The target is a bacterial HNH endonuclease, or possibly one domain of it: MTRKRISDDVQARVLTRSRRRCCICYGLNRDTSIKQGQIAHIDQDSANAAEDNLVFLCMPCHDKYDSTTRQSKNFTAAEIRHFREELDQALTSAFSQPVAFGDVLSQPRQSSANHYIRIGGGVSSAELTIHTLPNGDVRVVGEALWGTDREYGPNIGTLDFLATPDGGVVRYENHLLGKEKPYRAVLRIVENGLVFEEEGFNGYFGMNVTFGGEYARAT

The starting binder is a nanobody: EVQVVESGGGLVQPGGSLRLSCAASGFTFGVTARLIAWYRQAPGNQHERVAIITNMGRTFYPDSVKGRFTISRDNAKNTGYLQMNSLKSEDTAVYYCARKVHYLGQDEDYIYWGQGTQVTVSS

A model of the two together, with the target as the first chain:
Amino acid sequence: MTRKRISDDVQARVLTRSRRRCCICYGLNRDTSIKQGQIAHIDQDSANAAEDNLVFLCMPCHDKYDSTTRQSKNFTAAEIRHFREELDQALTSAFSQPVAFGDVLSQPRQSSANHYIRIGGGVSSAELTIHTLPNGDVRVVGEALWGTDREYGPNIGTLDFLATPDGGVVRYENHLLGKEKPYRAVLRIVENGLVFEEEGFNGYFGMNVTFGGEYARAT
Amino acid sequence: EVQVVESGGGLVQPGGSLRLSCAASGFTFGVTARLIAWYRQAPGNQHERVAIITNMGRTFYPDSVKGRFTISRDNAKNTGYLQMNSLKSEDTAVYYCARKVHYLGQDEDYIYWGQGTQVTVSS
């Protein structure tokens, strides 16, 4: 196979679309920092310079994914495409914010966060933080546990997504490759809490981990 | 790159106290939805969870340490802590700061350990 040069325009689009964030670091750890890295071929074929086959990864993630000799190469192409899409959506929302030009203003720009804890639980726990962004969108950050009494510790699940609320309703959907039904979540936010409805499979949650239920607003 | 480093272990008499620290590098506690956990392992035993603190500060302990150990976090210093009071000889172990990560398609989560810090409780 002959290596094909990636055109300057394609490189620029990949780099600016990612804003030099690593989609693996974002997908696993919600790491939003700018990275030093390189463009990788998702299908690992250097003759395939199509833009859809390219992704920016930080140097550690790039080296793990691009190496055929490392036993710790453990991401599939489908996972990388999913992580890339998640990052692209987050960056599009973040960089859609209005910009004001002029003198320095005395009022700082503020974002707000509301915290919620699931009512009840036993061996289960779930927490949500909902950040209201300047453009009216929300970032929903969740952490759920199952088996808080287990000697080896609980299984965990996380959520971190952007959404545009509709009348106090926040919706999320995740399609995993090879599954017929998506994971769907609906959060209904009320004055002192929220109701989380969920259905379907989310492979990023550990066994028995759920977010569904009623949540009380925490201070 | 991404790691946790434990410190603060040592030799202490029964009834004494120690404070362990867990310094994170390559990531930031409290910026993402991540729990901090402490585990311990005595020779010949499996790893045992001794404390968990969630992003919002909720804590979970097994009965063996409840009331004696307190987990906390200081996001400004990017550090977690385990305060261990009323130490017993049974608390002798290597203590590890850990984080759990779920990967797609796995039933159980991965546990990422620090290097560990020895705690010895003896007369």
């Amino acid at each position: 196979m002959t290596r094909k040069r990636i055109s300057d325009d394609v490189q620029a689009r990949v780099l600016t679309r990612s804003r030099r964030r690593c989609c693996i670091c974002y997908g696993l750890n919600r790491d939003t920092s700018i990275k030093q890295g390189q463009i990788a071929h998702i299908d690992q074929d250097s003759a395939n310079a199509a833009e859809d086959n390219l992704v920016f990864l930080c140097m550690p993630c790039h080296d793990k994914y691009d190496s055929t000799t490392r036993q710790s190469k453990n991401f599939t192409a489908a996972e990388i495409r999913h992580f890339r899409e998640e990052l692209d959506q987050a960056l599009t929302s973040a960089f859609s914010q209005p910009v004001a030009f002029g003198d320095v203003l005395s009022q700082p720009r503020q974002s707000s966060a509301n915290h919620y804890i699931r009512i009840g639980g036993g061996v289960s726990s779930a927490e949500l933080t909902i950040h209201t962004l300047p453009n009216g969108d929300v970032r929903v950050v969740g952490e759920a546990l199952w088996g808080t009494d287990r000697e080896y510790g609980p299984n965990i699940g996380t959520l971190d997504f952007l959404a545009t609320p509709d009348g106090g309703v926040v919706r999320y959907e995740n399609h995993l490759l090879g599954k017929e039904k998506p994971y769907r979540a609906v959060l209904r936010i009320v004055e002192n809490g929220l109701v989380f409805e969920e259905e379907g499979f989310n492979g990023y949650f550990g066994m028995n981990v759920t977010f569904g239920g009623e949540y009380a607003r925490a201070t | 790159e991404v790691q946790v480093v434990e410190s603060g272990g040592g030799l202490v008499q029964p009834g004494g106290s120690l404070r362990l620290s867990c310094a994170a590098s390559g990531f930031t506690f409290g910026v993402t939805a991540r729990l901090i956990a402490w585990y311990r392992q005595a020779p010949g035993n499996q790893h045992e969870r001794v404390a968990i603190i969630t992003n919002m500060g909720r804590t979970f302990y097994p009965d063996s340490v409840k009331g004696r150990f307190t987990i906390s976090r200081d996001n400004a210093k990017n550090t977690g802590y385990l305060q261990m009071n009323s130490l017993k000889s049974e608390d002798t172990a290597v203590y590890y700061c850990a984080r759990k990560v779920h990967y797609l398609g796995q039933d159980e989560d991965y546990i990422y350990w620090g290097q560990g810090t020895q705690v010895t409780v003896s007369s």

The site combines target strands carrying E127, E143, L145 and I156 with loops around Y152 and Y204. Numbering runs sequentially along each chain, not by an antibody scheme. Every structure and binding effect here is computed rather than measured. Each mutant is built on, and compared with, the best design so far, called the baseline.

## T54H and D109W

Q: The binder's T54, in CDR2, hydrogen-bonds to target E127, and its D109, in CDR3, to the backbone of target I156. What follows from T54H with D109W?

A: The pair is predicted to impair binding severely. No reliable pose emerges, so contacts cannot explain why, though either ring may be too bulky.

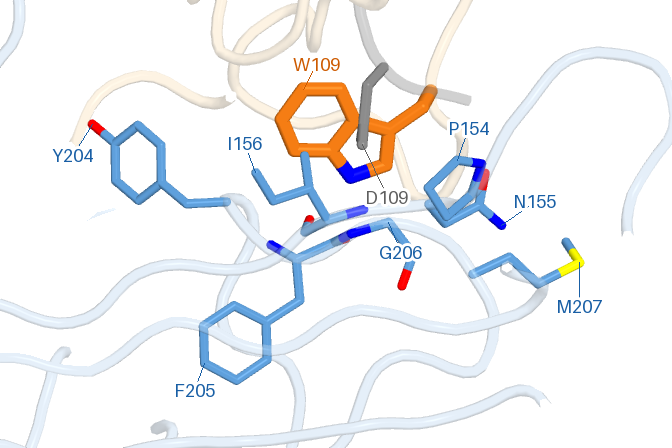
D109W beside target P154–I156 and Y204–M207, with the old side chain gray, the new one orange and target residues blue. Here and below, any dashes link polar atoms that lie close in one sampled model; some don't hold up in repeat predictions, and the text doesn't count them.

## G30L

Q: Binder G30, in CDR1, makes no lasting contact with the target. Does G30L matter?

A: It is predicted to improve binding and becomes the baseline. L30 only grazes target Q36, but the pose shifts, bringing binder T32 against target Y204 and binder A33 against target I156. Replacing a flexible glycine may help indirectly, by restricting the loop's shape.

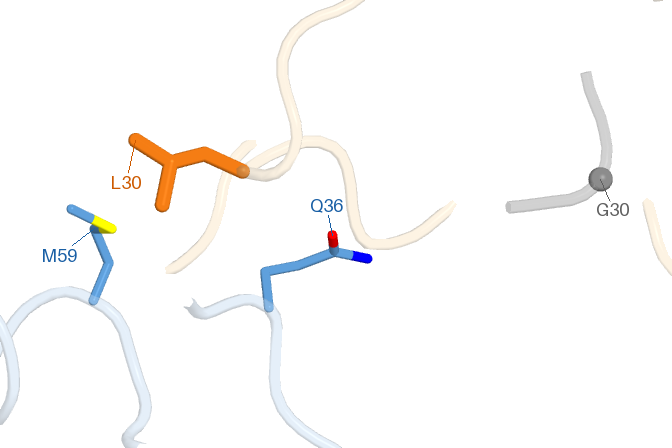
G30L near target Q36 and M59, with the old binder overlaid on the new pose.

## T54F and K100F

Q: Binder T54 now hydrogen-bonds to target E143, while K100, in CDR3, bonds to the target backbone at Y152–P154, near the like charge of R150. How do T54F and K100F fare?

A: They are predicted to destabilize the complex greatly, leaving no dependable pose. Phenylalanine's side chain cannot supply those hydrogen bonds, a plausible cost at either position.

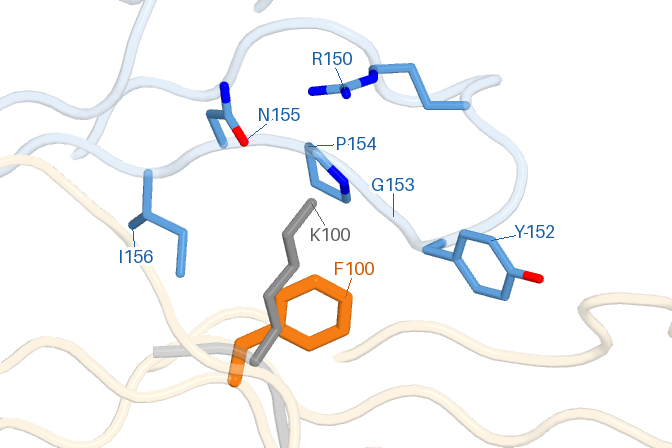
K100F, placed on the earlier pose, beside target R150 and Y152–I156.

## L35T and R58Q

Q: In CDR1, L35 rests against target P154 and I156. In CDR2, R58 hydrogen-bonds to target S125 and forms a salt bridge with E127. What do L35T and R58Q do?

A: This mutant is predicted to impair binding. T35 reaches I156 but not P154, and Q58 trades arginine's partners for a hydrogen bond to target E143. Reduced hydrophobic contact, the missing charge pair or both could be responsible.

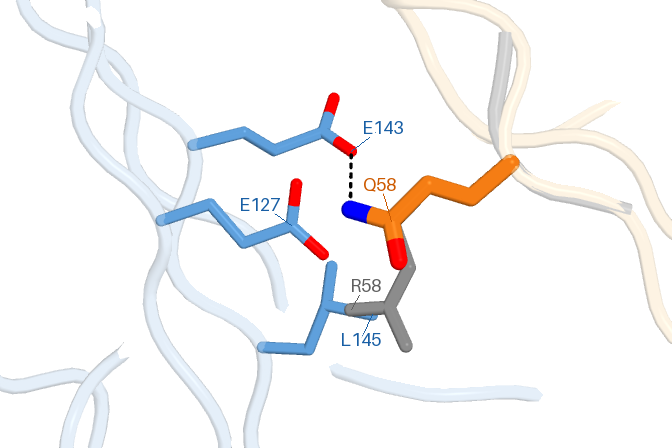
R58Q near target E127, E143 and L145, with the old binder overlaid on the new pose.

## F29S and R58K

Q: Binder F29, in CDR1, touches target Q36 and M59, and binder R58 engages target S125 and E127. What about F29S with R58K?

A: Predicted binding stays about the same, so neither edit is kept. S29 has no stable partner, while K58 loses S125 but retains the E127 salt bridge. This suggests that positive charge is useful at 58 and the ring at 29 dispensable, though opposing effects could cancel.

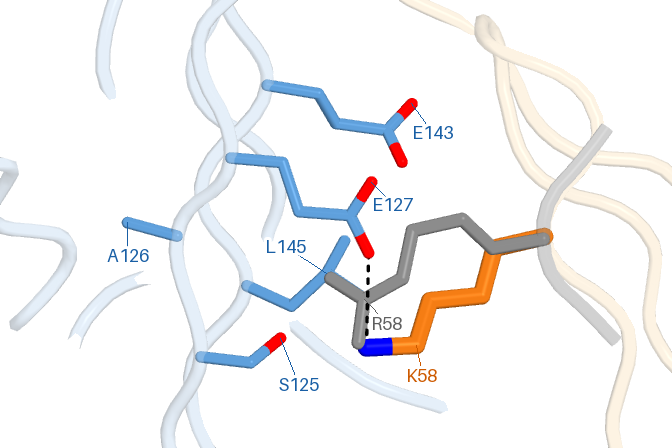
R58K beside target S125–E127, E143 and L145.

## A33L and R58Y

Q: Binder A33, in CDR1, sits against target I156, and binder R58 still pairs with target E127. What comes of A33L with R58Y?

A: Together they are predicted to impair binding sharply. The binder cannot be placed with confidence, so the cause is uncertain. Leucine may crowd I156, and tyrosine cannot form the salt bridge.

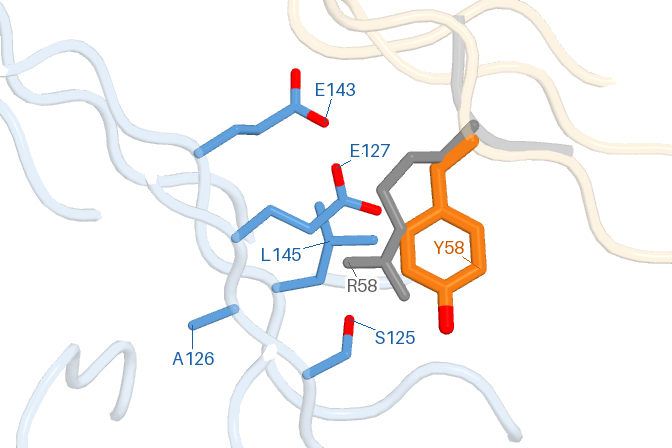
R58Y, placed on the earlier pose, near target S125–E127, E143 and L145.

## M56Y

Q: In CDR2, M56 lies against target G142 and E143, and its backbone hydrogen-bonds to E143. What does M56Y change?

A: The predicted stability of the complex hardly moves, and the baseline stands. Y56 keeps those contacts and adds target V141. The ring apparently fits without contributing much in this setting.

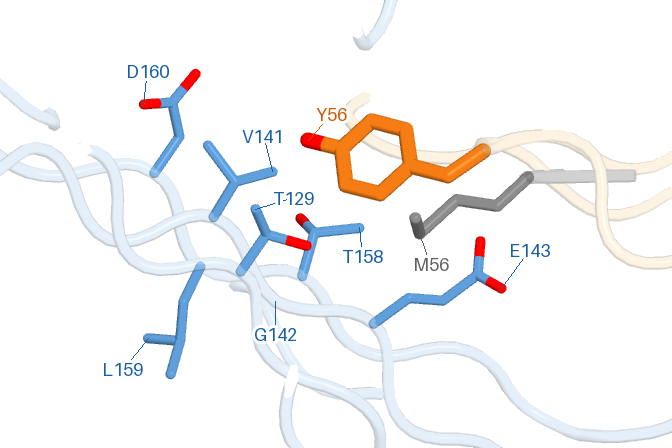
M56Y among target T129, V141–E143 and T158–D160.

## D107E

Q: Binder D107, in CDR3, shares a backbone-to-backbone hydrogen bond with target M207. Does the longer acid of D107E make a difference?

A: It is predicted to leave binding essentially unchanged and is not carried forward. E107 makes the same main-chain bond, which probably depends little on side-chain length.

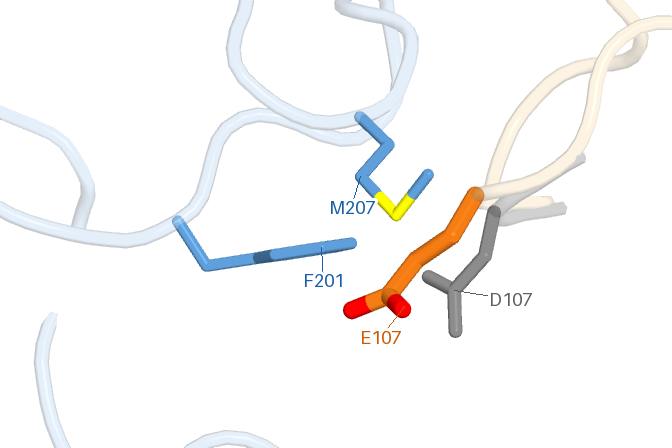
D107E near target F201 and M207, with the old binder overlaid on the new pose.

## F29S and D109Y

Q: Binder F29 contacts target Q36 and M59, while binder D109 touches target N155 and bonds to the I156 backbone. What happens with F29S and D109Y?

A: The pair is predicted to stabilize the complex, and both edits enter the baseline. S29 only brushes the target. Y109 lies across target N155, I156 and G206, hydrogen-bonding to the backbone at I156 and G206. Bridging these segments may help, although no mutant isolates D109Y.

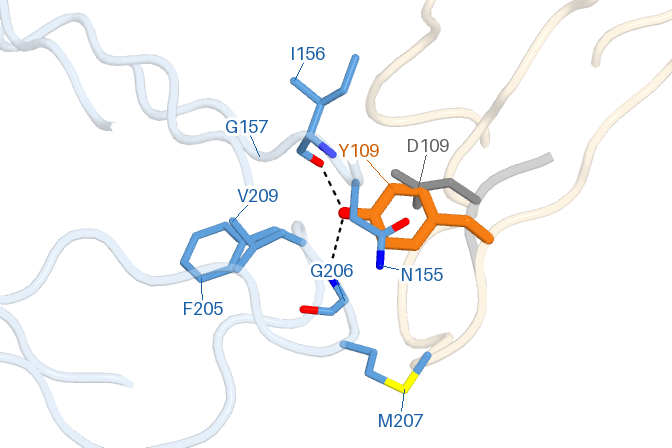
D109Y beside target N155–G157, F205–M207 and V209.

## Q106E

Q: In CDR3, Q106 skims target F201, F205 and G206. What does the negative charge of Q106E bring?

A: No clear change in binding is predicted, so Q106 stays. E106 is just as loosely engaged, probably too far from a partner for its charge to count.

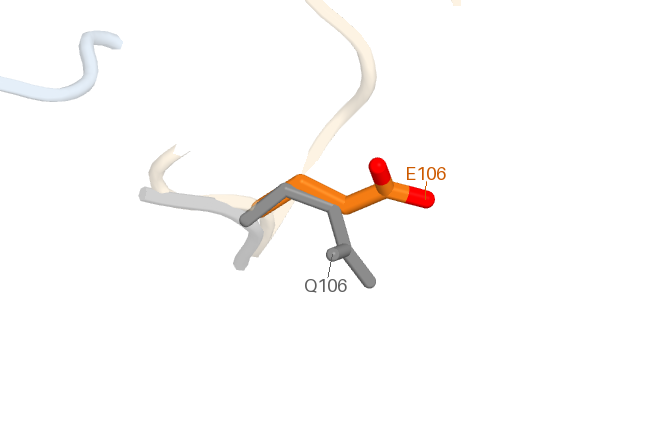
Q106E, with no target residue near enough to draw.

## M56Y and I111M

Q: Binder M56 now touches target V141–E143 and T158, and I111, in CDR3, leans on target Y152. How does M56Y fare alongside I111M?

A: This mutant is predicted to improve binding and becomes the baseline. M111 stays against Y152, while Y56 reaches target V99 and F101, pairing backbone to backbone with F101. Binder R58 also meets F101. Engaging this hydrophobic loop may explain the gain, but M56Y alone is neutral on the earlier baseline, so I111M or the intervening edits may be needed.

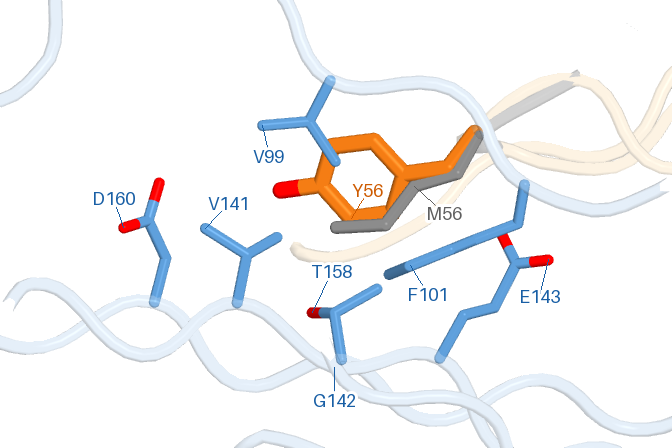
M56Y near target V99, F101, V141–E143 and T158, with the old binder overlaid on the new pose.

## G105N and M111G

Q: In CDR3, G105 makes a main-chain hydrogen bond with target G203, and M111 contacts target Y152. Where do G105N and M111G lead?

A: They are predicted to destabilize the complex markedly. N105 keeps the bond and touches target F201, but G111 loses Y152. The pose shifts, costing binder T32 and A33 their contacts with target T158, Y204 and I156. Removing one glycine and introducing another may reshape CDR3.

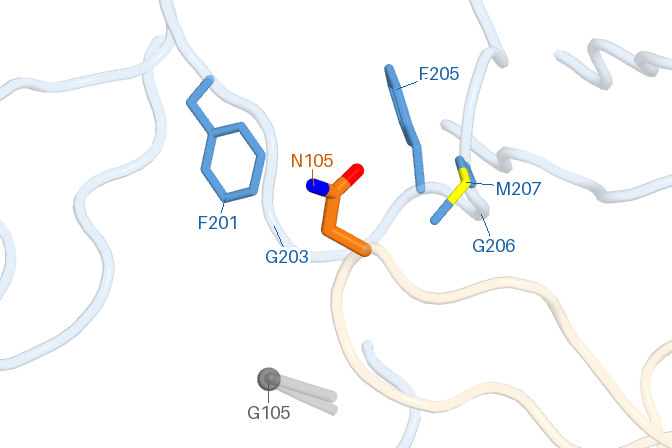
G105N near target F201, G203 and F205–M207, with the old binder overlaid on the new pose.

## G105L and Y109K

Q: Binder G105 bonds to target G203, and binder Y109 spans target N155, I156 and G206. What is the effect of G105L with Y109K?

A: The combination is predicted to impair binding greatly. L105 meets target F201 but gives up the G203 bond, K109 finds no steady partner, and the pose moves. Position 105 may need glycine's flexibility, and lysine probably cannot replace tyrosine's flat surface, but the effects are not separated.

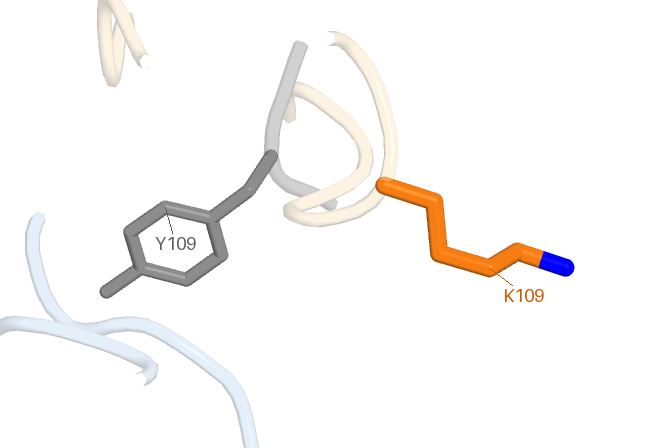
Y109K, with the old binder overlaid on the new pose and no target residue near enough to draw.

## Y56W and Y109R

Q: Binder Y56 touches target V99, F101, V141, E143 and T158, while binder Y109 links target I156 and G206. What results from Y56W with Y109R?

A: These edits are predicted to destabilize the complex severely. In a shifted pose, W56 lies against target E127, L128 and V141–E143, leaving V99 and F101, and R109 holds no lasting contact. Losing either tyrosine's fit could account for this.

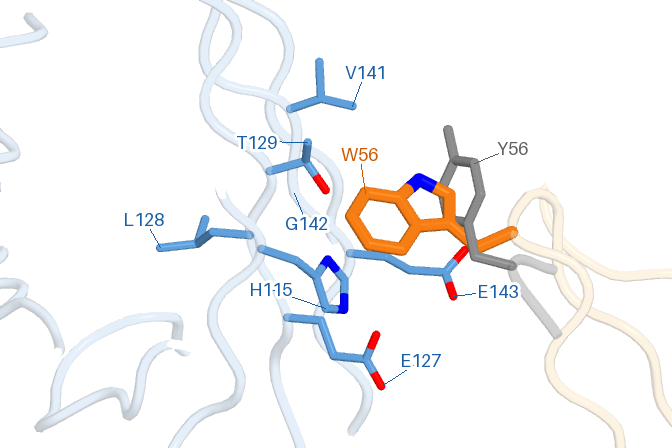
Y56W among target H115, E127–T129 and V141–E143.

## The resulting design

The best design carries F29S, G30L, M56Y, D109Y and I111M: EVQVVESGGGLVQPGGSLRLSCAASGFTSLVTARLIAWYRQAPGNQHERVAIITNYGRTFYPDSVKGRFTISRDNAKNTGYLQMNSLKSEDTAVYYCARKVHYLGQDEYYMYWGQGTQVTVSS

Together these edits are predicted to improve binding greatly over the start. In this model, binder S29 and L30 meet a target helix at D9, A12 and R13.

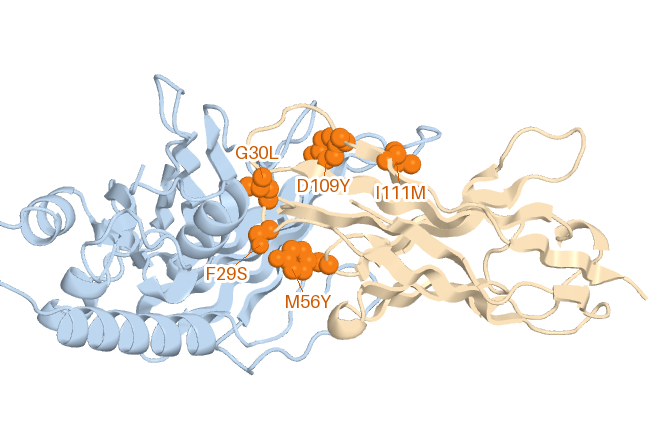
The whole final complex, with the target pale blue, the binder pale orange and side chains that differ from the start as orange spheres.

What does this target want from a binder? The predictions favor hydrogen bonds to its exposed backbone, from the side chains of framework Y39 and R49 and of CDR3's K100 and Y109, and from the main chain at binder positions 105 and 107. They also favor hydrophobic cover: binder A33 and L35 over target I156, binder H102 and L104 against target Y204, and a nonpolar side chain at 111 against target Y152.

In CDR2, the favored arrangement has a small polar residue at 54, a positive charge at 58 facing target E127, and tyrosine at 56 alongside the other retained edits. Leucine is favored over glycine at 30, while 29, 106 and 107 tolerate the changes tried.

The predictions argue against rings at 54 and 100, neutral residues at 58, long positive side chains at 109, replacing G105, and glycine at 111. Each of these cautions comes from paired edits, so each remains an inference about the individual position.